Fitting a nanobody to an HI0074 family protein

A valine sits just past a run of aspartates and glutamates, offering a greasy foothold on an otherwise strongly acidic helical surface. It belongs to our target, an HI0074 family nucleotidyltransferase substrate binding protein from Prevotellaceae, and the binder is a 113-residue nanobody. Every structure and outcome here is computed, and none has been checked by experiment.

Target sequence: MTNDSVEPRWHQRLATFRKALARLGEVVELHRTRPLTALEKDGMVQRFEYTQELAWKVLKNYLEYQGEIRLGGSRDTIRQAFAMGIIANTDPWFDMLESRNETSHVYDEDTEEDVIDKIMVTFYPILCELQQSLTDLENKD

Starting nanobody: QVQLQESGGGLVQAGGSLRLSCAASGNSRYLRVIGWYRQAPGKEREFVAAIDIEGNTNYADSVKGRFTISRDNAKNTVYLQMNSLKPEDTAVYYCASSSQKYWGQGTQVTVSS

The predicted pose of the binder on its target:
Amino acid sequence: MTNDSVEPRWHQRLATFRKALARLGEVVELHRTRPLTALEKDGMVQRFEYTQELAWKVLKNYLEYQGEIRLGGSRDTIRQAFAMGIIANTDPWFDMLESRNETSHVYDEDTEEDVIDKIMVTFYPILCELQQSLTDLENKD
Amino acid sequence: QVQLQESGGGLVQAGGSLRLSCAASGNSRYLRVIGWYRQAPGKEREFVAAIDIEGNTNYADSVKGRFTISRDNAKNTVYLQMNSLKPEDTAVYYCASSSQKYWGQGTQVTVSS
């Protein structure tokens, strides 16, 4: 049996997303063992911002690979991913996009801690769920 | 100021169930997320589960499928339903507020084989 050797673009993006998610996961696990220092909180937020951007972009690459050709941006991508059953709920994904915009200029400790709480309870888990779902799709491809 | 009080610990046989409660009071800023942690003798404290005010949950891999965290916002109380208990679950269980700033006194859970 002859395999095509060319990797789809979304496979390549998924590999990058996995690496970013693993780096975010390191700080998540650290926070589970002790409170983070201020520098570590900044690092978590930075790793989160990078990881969530890769998440919606790999979704976009996957949808384009499946024939979706008119995605206008991250919100359209999230809606289509939900419609196709790739993600279970759009609300936390939209909240994640909003939190990224807020963290770009955050130097208020209370705001940073609120985002970290959301990463710990909601955002990191849904990013992990996406990684698993896309891995399952990659194995069928 | 936040106060957290655990209850519901005890001795139970392997395979059994136990329900822990964490009653919380004080500054609601620190009560948005409440988490359960546990510490066995001679071991580091470890994360078990957390729940936010909207009901989103997160679990340690070691307890997924066996433990369920839930929350009654009207009572400011968080529950940990522990099913299919194993001797490895033996520990003092603590609840903690957002960012782990405030901790309860802990409740002992002992699972006999």

Residues are numbered sequentially along each chain, without an antibody numbering scheme. That valine is the target's Val121, and the nanobody's Val33, Asp52 and Asn58 gather around it. Nearby, the target's Asp110, Glu113, Asp114 and Asp117 form an acidic strip. The starting nanobody is the current lead until a design surpasses it.

What does V33H+S99K, in CDR1 and CDR3, do? Result: it is predicted to bind far more weakly. The binder's Val33 rests against the target's Asp117 and Val121, while Ser99 grazes Glu113 and Asp117. The variant has no reliable pose. Lysine seems suited to those acids, but either larger side chain might crowd the site.

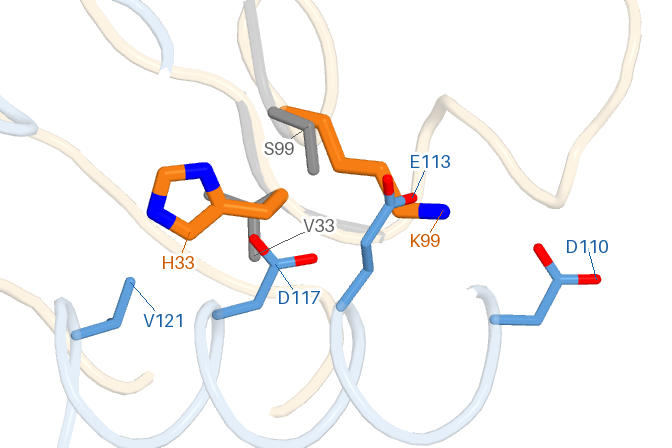
V33H+S99K laid onto the earlier pose near the target's Glu113, Asp117 and Val121, with old side chains gray, new ones orange and target residues blue. In every panel, a dashed line is a polar contact in that particular model; the text goes by what most predictions agree on, which may be fewer bonds.

How does N56Q+S98N, in CDR2 and CDR3, fare? Result: it is expected to hurt. The binder's Asn56 hydrogen bonds to the target's Thr122, and Ser98 just reaches Asp117. Glutamine keeps the amide but adds a carbon, which could misplace it, though the new pose is too uncertain to tell.

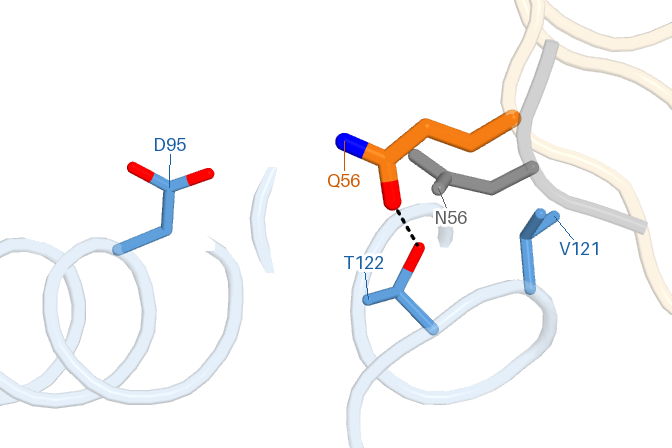
N56Q with the target's Asp95, Val121 and Thr122.

What about two charges in CDR2, N56D+N58K? Result: the pair is predicted to be strongly deleterious. The binder's Asn58 hydrogen bonds to the backbone of the target's Met120 and lies against Val121 and Pro125, next to the Asn56 bond to Thr122. No dependable pose emerges, and charges may be poorly suited to this largely nonpolar patch.

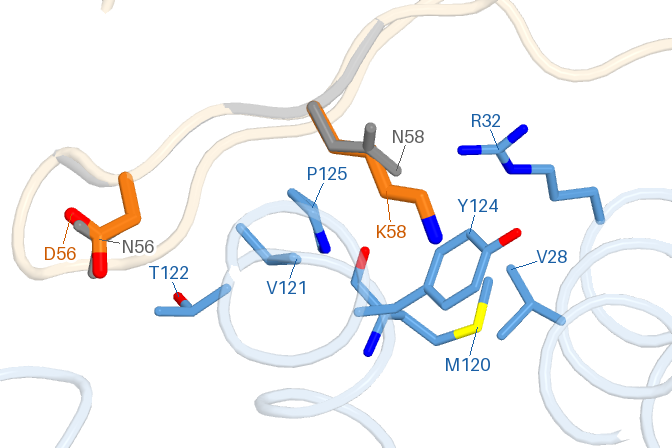
N56D+N58K laid onto the earlier pose near the target's Met120, Val121, Thr122 and Pro125.

What happens with R29S+N58M? Result: binding is predicted to be greatly impaired. In CDR1, the binder's Arg29 forms salt bridges with the target's Asp110 and Asp114 and bonds to the Asp110 backbone. Serine lacks that charge, and methionine cannot replace the amide of Asn58. Either loss could explain why the complex cannot be placed with confidence.

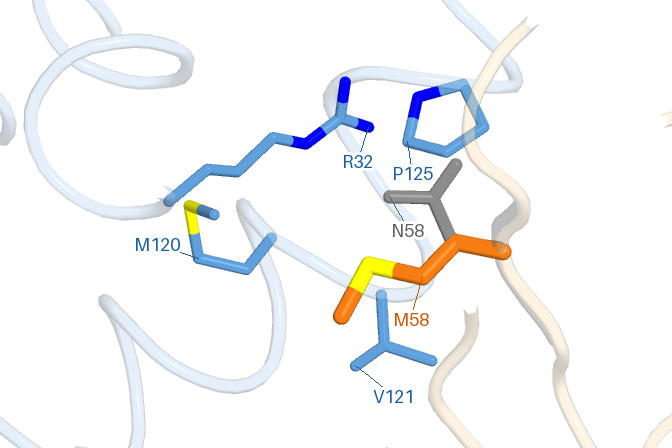
N58M laid onto the earlier pose near the target's Met120, Val121 and Pro125.

How does V33I+S98Y compare? Result: it is expected to hurt badly. Both changes add bulk where the binder's Val33 and Ser98 approach the target's Asp117. Crowding is plausible, but there is no trustworthy pose to show it.

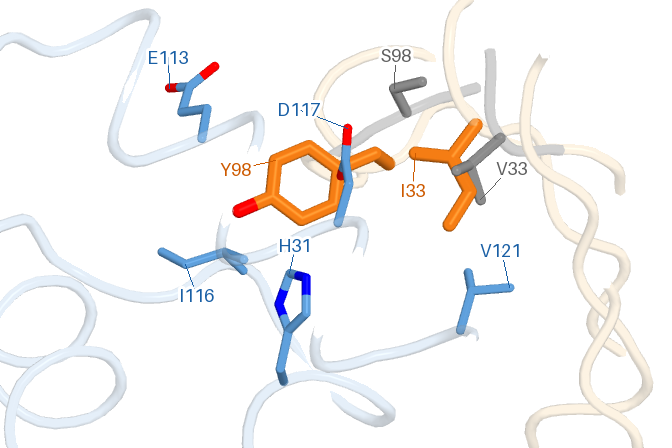
V33I+S98Y with the target's Glu113, Asp117 and Val121.

And V33L+D52T? Result: much weaker binding is predicted. The binder's Val33 and CDR2 residue Asp52 both lean on the target's Val121. Leucine and threonine look like reasonable neighbors for a valine, yet the binding mode becomes uncertain, perhaps because this spot is sensitive to shape.

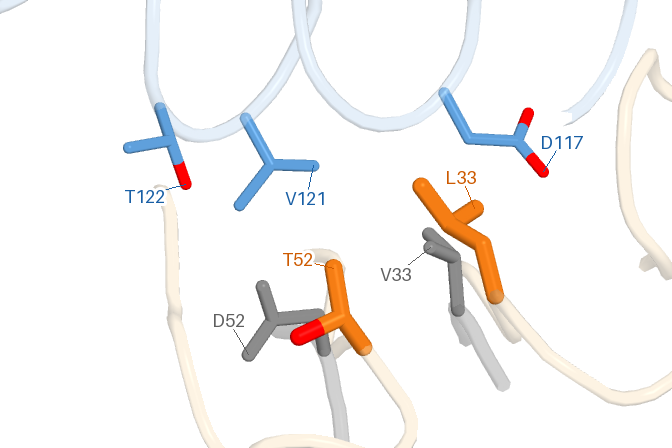
V33L+D52T with the target's Asp117, Val121 and Thr122.

What comes of R29T+T57I? Result: it is predicted to impair binding severely. Threonine cannot make the salt bridges of the binder's Arg29, while Thr57 in CDR2 only brushes the target's Val121. With no clear pose, the blame cannot be divided.

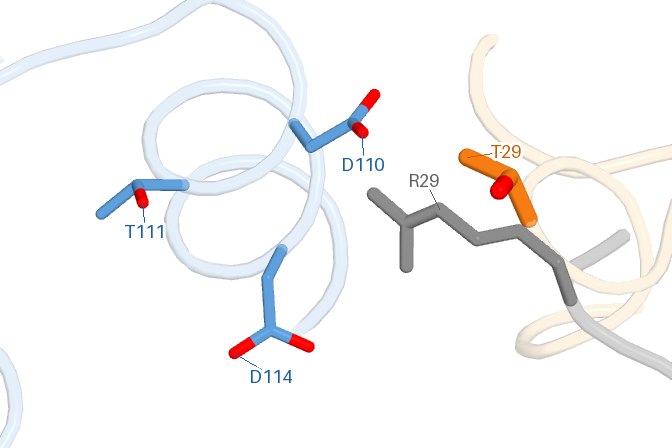
R29T with the target's Asp110, Thr111 and Asp114.

What does S98Y+Q100G do to CDR3? Result: the predicted effect is highly deleterious. The binder's Gln100 hydrogen bonds to the backbone of the target's His31. Glycine removes that side chain and may loosen the loop, while tyrosine puts a ring where Ser98 skims Asp117. The nanobody finds no convincing placement.

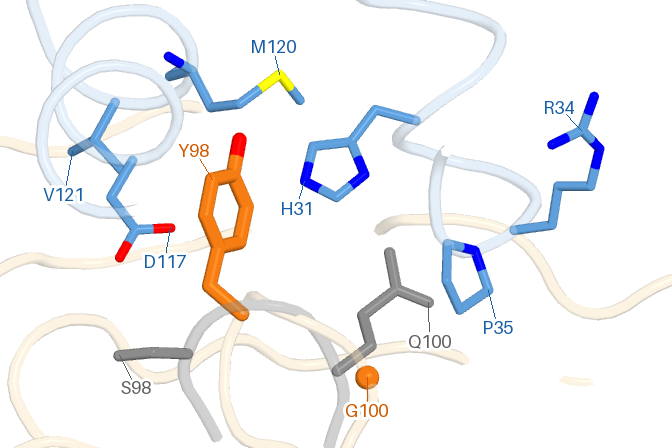
S98Y+Q100G laid onto the earlier pose near the target's His31, Arg34, Pro35 and Asp117.

How does R29Q+T57H perform? Result: it is predicted to be neutral, and the current lead stays. The binder's Gln29 gives up the salt bridges and only grazes the target's Asp110. His57 brushes Val121 as threonine did, and Asn56 loses its bond to Thr122. These contacts therefore look dispensable, so lost charge alone is unlikely to explain the earlier results at position 29.

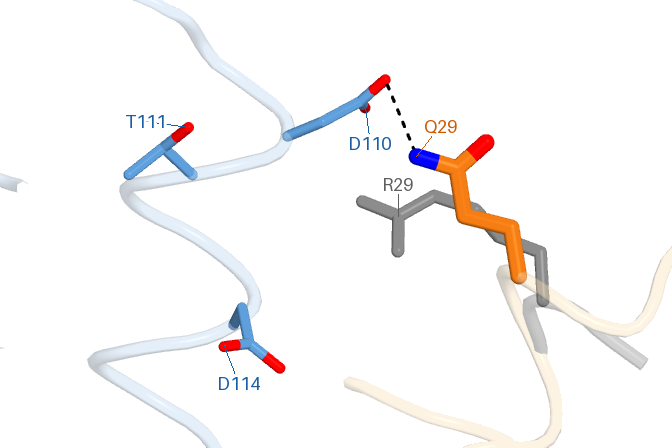
R29Q with the target's Asp110, Thr111 and Asp114.

What about R29F+V33I in CDR1? Result: it is expected to hurt a great deal, and the pose is unresolved. Phenylalanine replaces the binder's Arg29 with a nonpolar ring beside the target's Asp110 and Asp114, a likely mismatch. Isoleucine again enlarges the residue facing Val121.

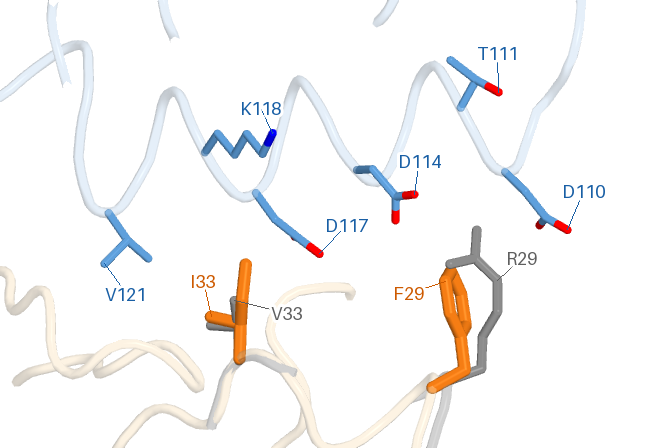
R29F+V33I laid onto the earlier pose near the target's Asp110, Asp114, Asp117 and Val121.

Where does R29I+S99K land? Result: it is predicted to bind much more weakly, with no credible pose. Isoleucine offers the target's Asp110 no polar partner. Lysine in place of the binder's Ser99 adds positive charge near Glu113 and Asp117, but that does not save the pair.

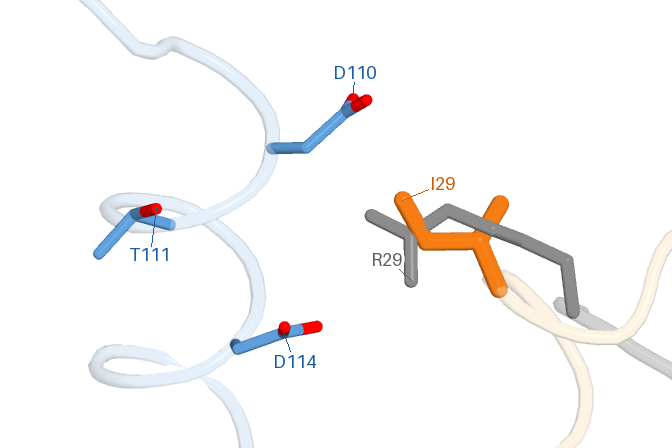
R29I with the target's Asp110, Thr111 and Asp114.

What do two added methyl groups, S98T+S99T, do? Result: they are predicted to impair binding sharply. Both binder serines touch the target's Asp117 only lightly, so their contacts do not explain why the pose becomes unreliable. Branching might disturb the short CDR3 loop.

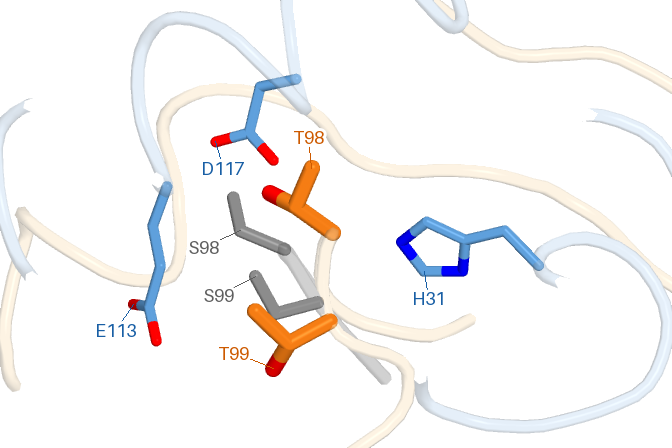
S98T+S99T with the target's His31, Glu113 and Asp117.

How about Y59I+S98R? Result: it is predicted to bind far more tightly and becomes the current lead. Where serine hardly reached the target, the binder's Arg98 forms salt bridges with Asp110, Asp114 and Asp117, bonds to the Asp110 backbone and lies along Glu113. The binder's Tyr30 and Ser99 gain hydrogen bonds to Asp110 and Asp117, respectively.

Meanwhile, Arg29 loses its backbone bond, Asn56 its bond to the target's Thr122, and Asn58 its contact with Pro125. Position 59 in CDR2 has no steady target contact before or after. A long positive side chain in the acidic strip is the likely explanation, although the two changes are not tested apart.

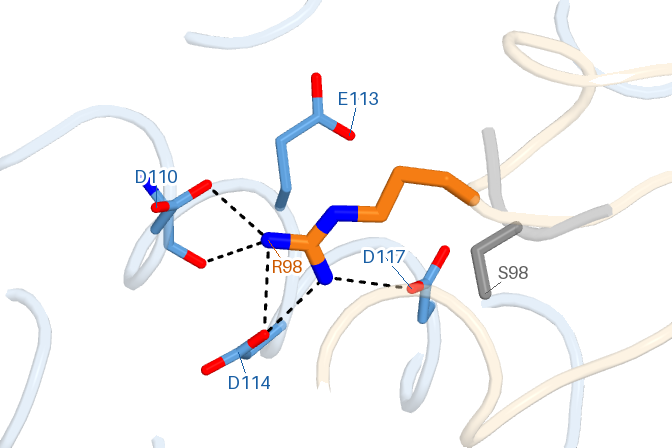
S98R with the target's Asp110, Glu113, Asp114 and Asp117.

What if both arginines become lysines, R29K+R98K? Result: this is expected to help, and it takes over as the current lead. The binder's Lys29 merely brushes the target's Asp110 and Asp114. Lys98 keeps the salt bridge only to Asp114, but still bonds to the Asp110 backbone and nestles against Asp110 and Glu113. The binder's Ser99 gains a bond to the Glu113 backbone, and framework residue Phe47 forms a backbone-to-backbone bond with the target's Arg32. The slimmer lysines may let the surfaces settle together, outweighing the lost salt bridges.

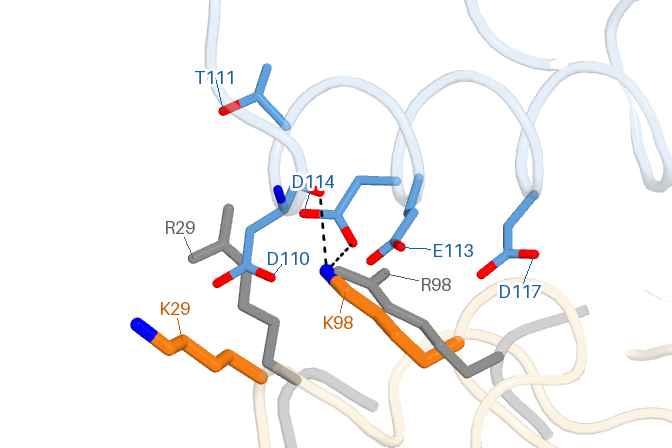
R29K+R98K with the target's Asp110, Glu113, Asp114 and Asp117.

What does V33I+K98S do? Result: a large loss of binding is predicted, so the current lead stands. Serine removes the charge and reach that tie the binder's Lys98 to the target's Asp110, Glu113 and Asp114, while isoleucine adds bulk by Val121. The pose is no longer dependable, and either change could be responsible.

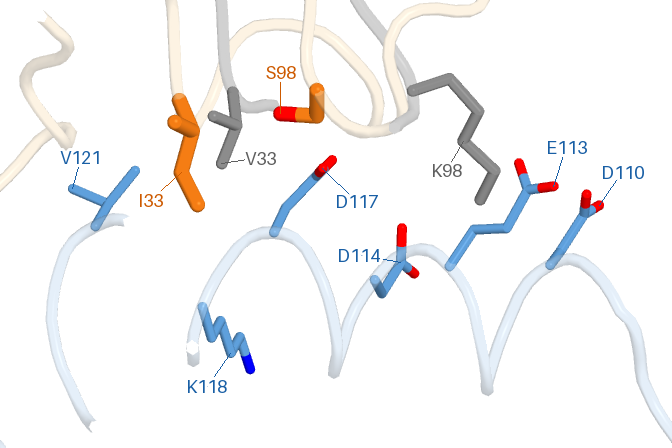
V33I+K98S with the target's Asp110, Asp114, Asp117 and Val121.

The best design overall carries R29K+Y59I+S98K relative to the start. It is predicted to bind far more tightly, with moderate confidence in the modelled interface.

Final nanobody: QVQLQESGGGLVQAGGSLRLSCAASGNSKYLRVIGWYRQAPGKEREFVAAIDIEGNTNIADSVKGRFTISRDNAKNTVYLQMNSLKPEDTAVYYCASKSQKYWGQGTQVTVSS

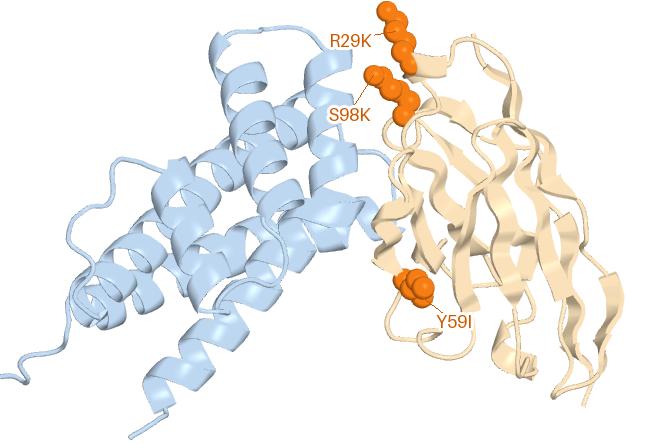
The final complex, with the target pale blue, the binder pale orange and the side chains that differ from the start as orange spheres.

So what does this target want? The predictions favor a long, positive side chain at binder position 98, reaching into the acidic strip. Around it, the binder's Tyr30 bonds to Asp110, Ser99 to Glu113 and Asp117, and Lys101 forms a salt bridge with Glu113. At position 29, long polar side chains appear acceptable even without salt bridges.

Around the target's Val121, the predictions favor keeping the compact Val33 and the amide of Asn58, which bonds to the Met120 backbone. The binder's Gln100 holds the target's His31, Arg34 and Pro35, while Phe47 covers Arg32. One possible repulsion remains, between the binder's Glu54 and the target's Asp95.

The predictions discourage larger residues at binder positions 33 and 99, short or nonpolar ones at 29, uncharged ones at 98, and replacing Asn58 or Gln100. Because every change comes in a pair, these cautions are inferences from the overall pattern.